# Fitting a minibinder to a Flavobacterium NTF2 family protein

A phenylalanine sits on a loop of this target, a nuclear transport factor 2 family protein from Flavobacterium, with a glutamate and a tyrosine next along the chain. A 65-residue minibinder was modelled against this site, and each trial edited the baseline, the best design so far. All structures and binding effects here were computed, and would take experiments to confirm.

Target: MKSSDTKESSIRAVLTNYFNGIYNGDVPLLQSVFYSQAIIGFDLSGETHFKTLNQYLEGVKNRKSPKELGEEFKMKIISLEIINNTAMAKVQVPIFEYDYYDFLSLIVVDGKWVISNKLASKVN

Starting binder: SRERAEREVEELASQADDPVEKLYLVKGRRERYEKMEREGRGSPELAIMLEVLREREAELAFEVM

This is the structural model for those sequences.
């Protein structure tokens, strides 16, 4: 097996784990893809809110997952740009009857790609 | 009054235990009231309800994300 870029395949694996973590409400999986001090921002109709990673994971733990609600998995990567050991991804995360888009920043920490920043906004 | 609207919205949300289901209830009511406004059935009371519904919806959406 050969990918066009080992960095790209590693980042896509992280993003896949991110999607599956959200879809299944899998807190350990989600924790594994984030930098421990990741900044998580959210824009809902012009109001900006931030969570620590622990606050984000607690919210995931305390609500039904998209899978539990019977939602179709529709998450996908829109674009990915890699510069050395940094990357930016734009992804679409349609859940809970909202059409979310995330801007995700990724970086290498201790030899592993992790999400350092998530900025999410809904478009419907 | 705004206090009455806040009580009514919280009463609506309390019909479900799960935050996503609360979100669906609040979102559905907001959409219904927005439709009423577009149909010319608005009022000062409806405008206050919509403001409170939008605020509660934002809180719930943030909670579940």
């Amino acid at each position: 097996m050969k990918s066009s870029d080992t960095k790209e395949s590693s980042i896509r694996a992280v993003l896949t784990n991110y999607f599956n973590g959200i879809y299944n409400g899998d807190v350990p999986l989600l924790q594994s893809v984030f930098y421990s001090q990741a900044i998580i921002g959210f824009d809902l109709s012009g109001e900006t809110h931030f969570k620590t990673l622990n606050q984000y994971l607690e919210g995931v733990k305390n609500r039904k997952s998209p899978k539990e609600l019977g939602e179709e998995f529709k998450m996908k990567i829109i674009s990915l740009e890699i510069i050395n050991n940094t990357a930016m991804a734009k992804v679409q995360v349609p859940i809970f009857e909202y059409d979310y888009y995330d801007f995700l920043s990724l970086i290498v920490v201790d030899g592993k790609w992790v999400i350092s920043n998530k900025l999410a906004s809904k478009v419907n | 009054s705004r206090e009455r609207a806040e009580r009514e919205v919280e009463e609506l949300a309390s019909q479900a235990d799960d935050p996503v289901e609360k979100l669906y209830l609040v979102k559905g009511r907001r959409e219904r009231y927005e439709k009423m406004e577009r149909e010319g059935r608005g009022s000062p009371e409806l405008a206050i309800m919509l403001e409170v519904l939008r605020e509660r919806e934002a809180e719930l959406a943030f909670e579940v994300m």

## The strands around target F42 and Y100

Trial 1 made F62L in binder helix 3, where the phenylalanine had rested against target F42, H49, F50 and K51. The variant was predicted to bind about as tightly as the baseline, which stayed. Leucine traded F50 for L44 and kept a backbone hydrogen bond to K51, suggesting that an aromatic ring was optional.

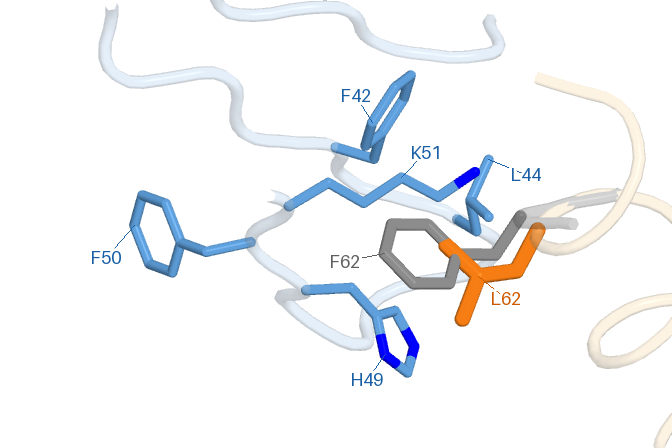
F62L beside target F42, L44, H49, F50 and K51, with the old side chain gray, the new one orange and target residues blue. Throughout, dashed lines are the polar contacts of just the one model drawn; some don't hold up in repeat predictions, and the text doesn't count them.

Trial 2 combined F62N at that position with M65T at the binder's tip, where methionine had touched target F42 and Y100. Predicted affinity fell sharply, and both edits were dropped. The complex could not be modelled reliably, so the new contacts were unknown. Two small polar residues probably left too little hydrophobic surface to cover F42.

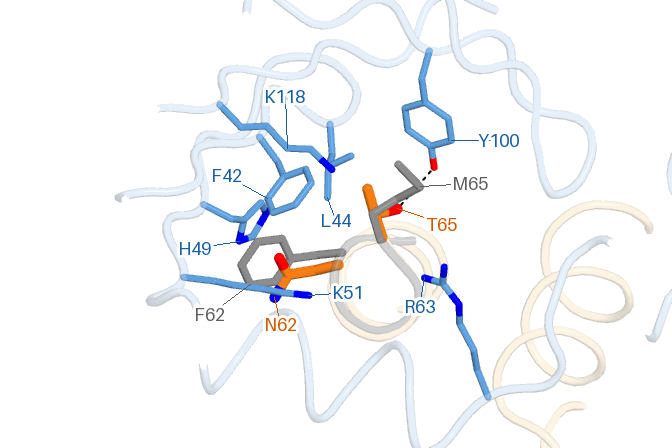
F62N and M65T near target F42, H49, K51 and Y100.

Trial 3 paired E45A and A61Q in helix 3. Binder E45 had no lasting target contact, while A61 grazed target L44, Y98 and Y100. The variant showed a computed gain in affinity and became the baseline. A45 remained out of contact, but Q61 reached Y98 and K122 and hydrogen-bonded to Y100. A longer, neutral polar side chain plausibly suited the tyrosine hydroxyl, though neither edit was tried alone.

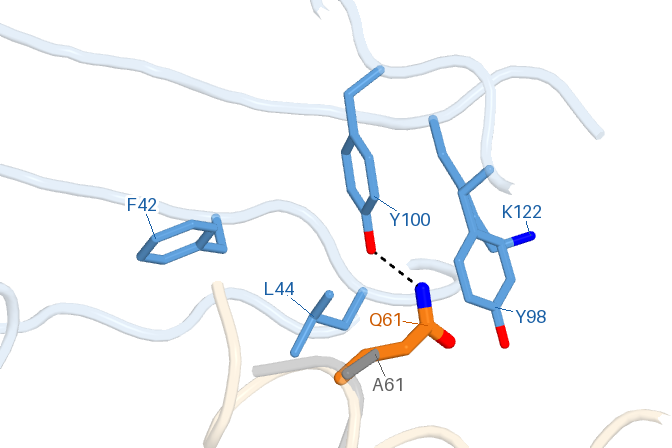
A61Q among target L44, Y98, Y100 and K122.

## Either side of target Y98

Trial 4 brought L23V, where the helix 2 leucine had lain against target Y98, and A58L, where the helix 3 alanine had brushed target L44. This form was predicted to perform on a par with the baseline and was set aside. V23 still met Y98, and L58 contacted L44 and S45. Either both edits mattered little or their effects cancelled.

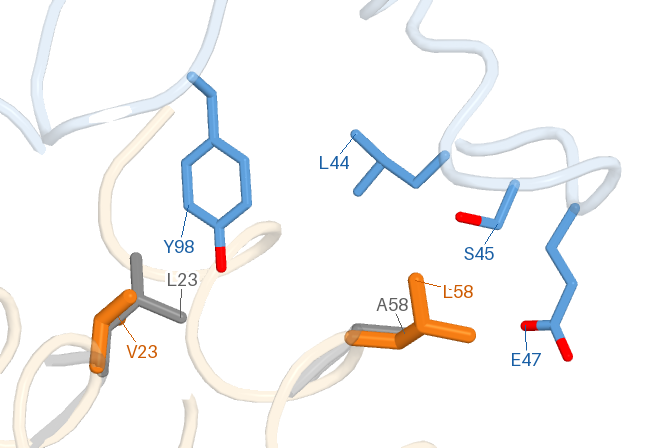
L23V and A58L with target L44, S45, E47 and Y98.

Trial 5 made Y24D and Q61K. Binder Y24 had hydrogen-bonded to target E71 and leaned on F96 and E97, while Q61 held the bond to target Y100. Modelled binding was much weaker, and the baseline stood. D24 lost the tyrosine's contacts and sat near the negative E97. K61 swapped the Y100 bond for one to S45 and lay close to the positive K122. Repulsion at either position could have contributed.

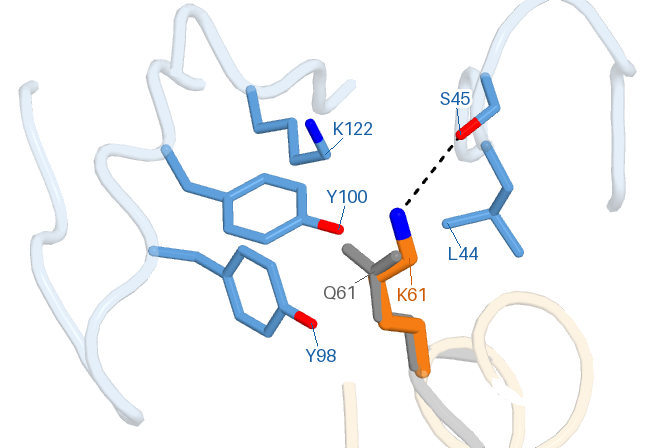
Q61K near target S45, Y98, Y100 and K122.

## The target's F96 loop and the binder's C-terminal end

Trial 6 joined Y24R, replacing the same tyrosine, with M65L, whose methionine by then touched target F42, I95, F96 and Y100. The outcome was a predicted gain in binding, and both edits entered the baseline. R24 contacted target L69 and formed salt bridges with E71 and E97, while binder K27 lost its own bridge to E97. L65 retained only F42 and Y100. Charge pairing was a possible reason, but the edits' shares could not be separated.

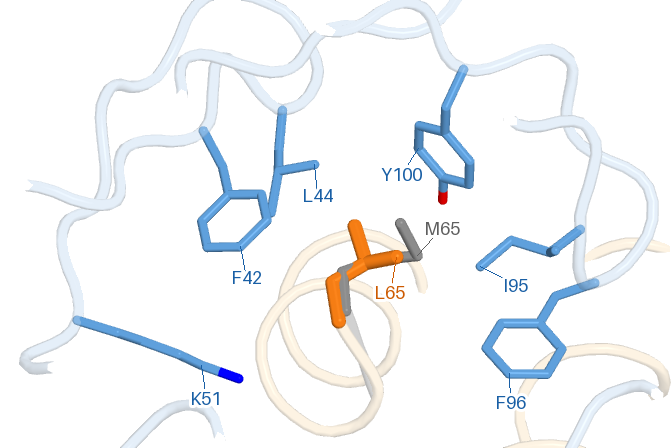
M65L among target F42, I95, F96 and Y100.

Trial 7 introduced F62Q and E63D. Binder F62 now covered target F42, L44, H49, F50 and K51, whereas E63 only skimmed K51 and G59. The variant was predicted to bind more loosely and was discarded. D63 stayed peripheral. Q62 hydrogen-bonded to H49 and kept the backbone bond to K51, but left F42, L44 and F50, so lost hydrophobic contact seemed the likelier cause.

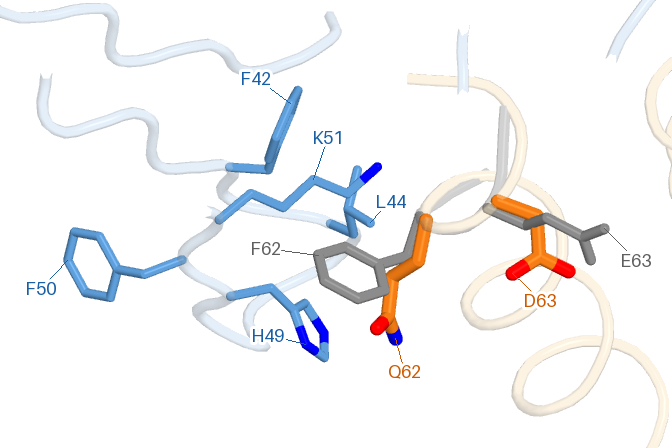
F62Q and E63D with target F42, L44, H49, F50 and K51.

Trial 8 coupled V20I with Q61I. The helix 2 valine had nestled against target R63, L69 and F96, and the glutamine against L44, Y98, Y100 and K122. Computed affinity was greatly lowered, so neither edit was kept. I20 had the same partners as valine, while I61 could not hydrogen-bond to Y100. That missing bond may have mattered, although the extra bulk at position 20 could also have hurt.

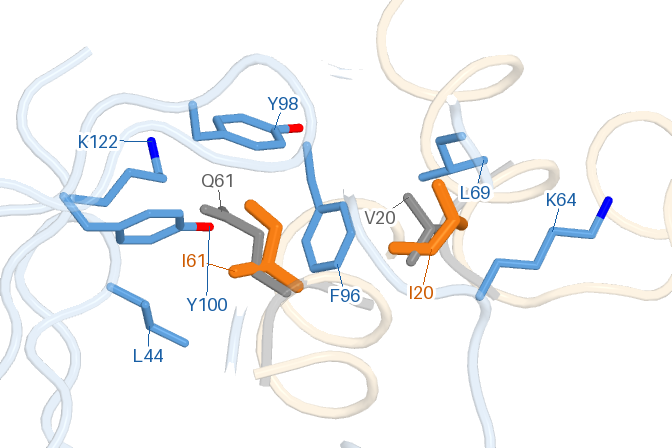
V20I and Q61I near target L69, F96, Y98 and Y100.

## The rim and beyond

Trial 9 made V52A at a helix 3 position with no steady hold on the target. Predicted affinity was essentially unchanged, as was the baseline. Alanine made no contact either, consistent with a position outside the interface.

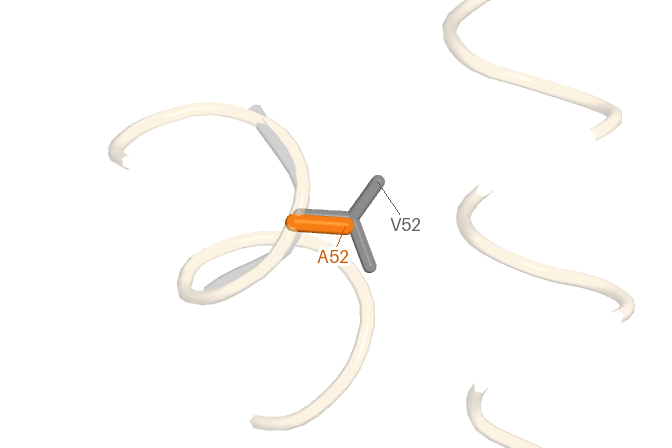
V52A, with no target residue close enough to draw.

Trial 10 combined D18E and E57K. Binder D18, in a loop, had touched target R63 and K64 and hydrogen-bonded to the K64 backbone. Binder E57 had lain against target Y98 and hydrogen-bonded to it. This form fared far worse than the baseline in the predictions and was dropped. E18 kept the K64 bond, but it and binder P19 and V20 lost R63, and binder E21 lost its packing against K64. K57 left Y98 for S45, bringing positive charge near K122. A displaced loop, repulsion or both might explain the loss.

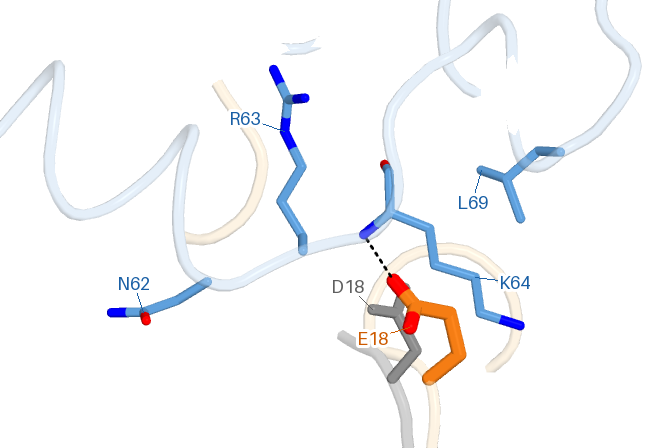
D18E beside target N62, R63, K64 and L69.

Trial 11 made Y33F in helix 2, where the tyrosine had no persistent target partner. Expected binding was about the same, and the edit was not adopted. Phenylalanine also stayed clear of the target, so the hydroxyl apparently contributed little.

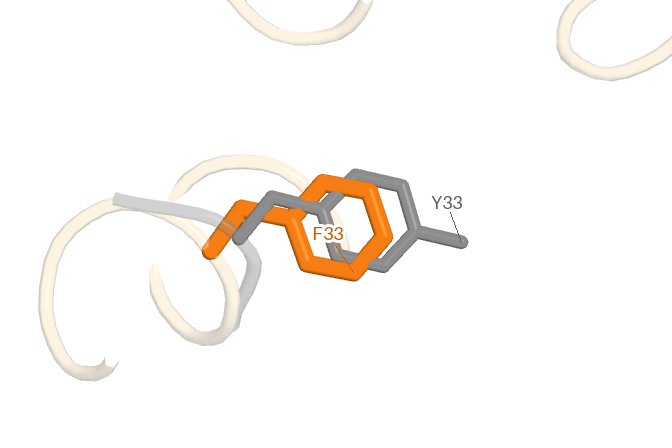
Y33F, with no target residue near enough to show.

## Along binder helices 2 and 3

Trial 12 tested R24L, removing the arginine that touched target L69 and bridged to E71 and E97. The outcome was no real change in predicted binding, and arginine stayed. Leucine merely rested against E97. The salt bridges thus appeared dispensable, which cautioned against crediting them for the gain in trial 6.

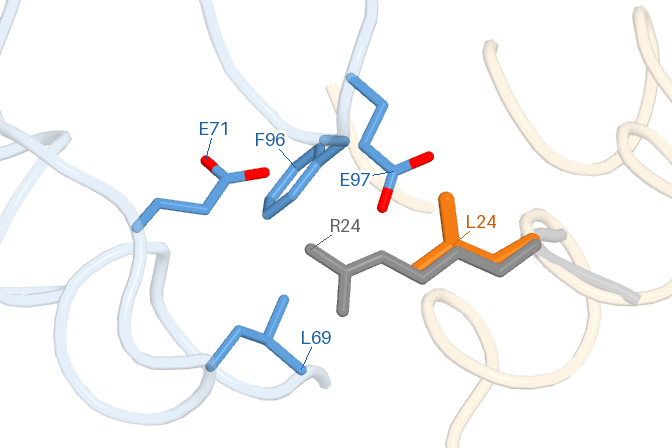
R24L facing target L69, E71, F96 and E97.

Trial 13 made E21L, where the binder's glutamate had lain along target K64 and formed a salt bridge with it. The variant was modelled to bind much like the baseline, which was retained. Leucine kept the contact without the charge. Perhaps the bridge was worth little because water competes for such charges.

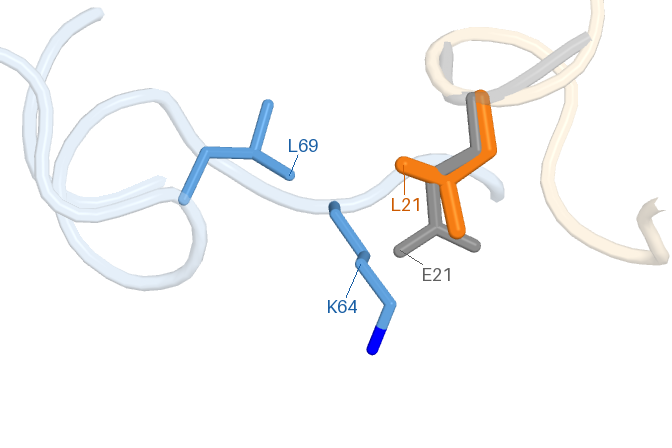
E21L next to target K64 and L69.

Trial 14 paired V20I with K27R. Binder V20 had met target R63, L69 and F96, and binder K27 had met E97 and Y98. Predicted affinity was lowered, and both edits were left behind. R27 added a salt bridge to E97 and hydrogen bonds to Y98 and the F96 backbone. However, I20 and binder D18 lost R63, and D18 also lost its bond to the K64 backbone. Both variants carrying I20 had lost ground, hinting at a tight space without isolating the cause.

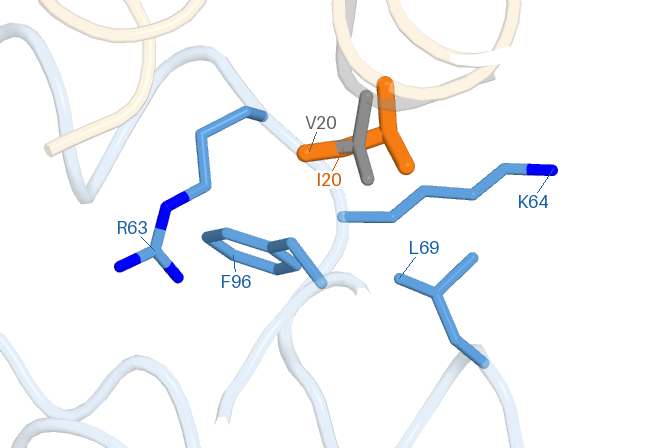
V20I against target R63, K64, L69 and F96.

Trial 15 combined R24L, again replacing the partner of target E71 and E97, with E63I, where the binder's glutamate had grazed target K51 and G59. The calculations showed no clear change in affinity, so the baseline held. L24 touched E97, and I63 remained as marginal as glutamate, suggesting that both positions tolerated hydrophobic residues.

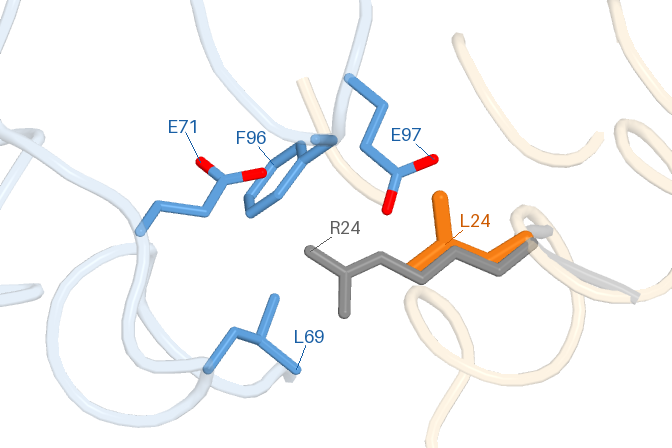
R24L with target L69, E71, F96 and E97.

Trial 16 made A58I in helix 3, where alanine had only just reached target L44. This form was predicted to outperform the baseline and replaced it. Isoleucine contacted target L44, S45 and E47, probably filling space that alanine had left open. Leucine had brought no gain here, so shape may have mattered, though it was tried alongside L23V on an earlier baseline.

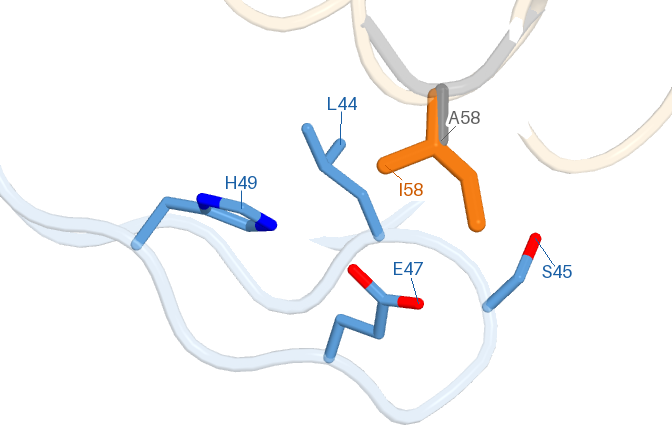
A58I beside target L44, S45, E47 and H49.

## What the target wants

The best design carried Y24R, E45A, A58I, A61Q and M65L. Its interface was modelled with confidence, and it was predicted to bind far better than the starting design.

Final binder: SRERAEREVEELASQADDPVEKLRLVKGRRERYEKMEREGRGSPALAIMLEVLREREIELQFEVL

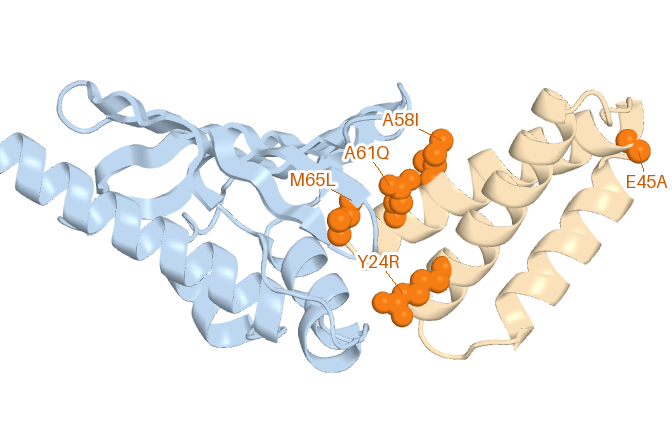
The final complex, with the target pale blue, the binder pale orange and the changed side chains as orange spheres.

The predictions favored hydrophobic side chains over the target strands around F42 and L44: isoleucine at binder position 58, phenylalanine or leucine at 62, and leucine or methionine at 65. Beside these, they favored glutamine at 61 and glutamate at 57, hydrogen-bonded to target Y100 and Y98. At the target's R63 and K64 loop, they favored keeping binder D18 and V20. Binder positions 21 and 24 accepted leucine in place of a salt bridge, and 33, 52 and 63 tolerated the edits that left their neighbours alone.

The features to avoid, all inferred from paired edits, were polar residues at binder 62 and 65, lysine at 57 or 61 near target K122, aspartate at 24 near target E97, isoleucine at 61, and larger side chains at 18 and 20.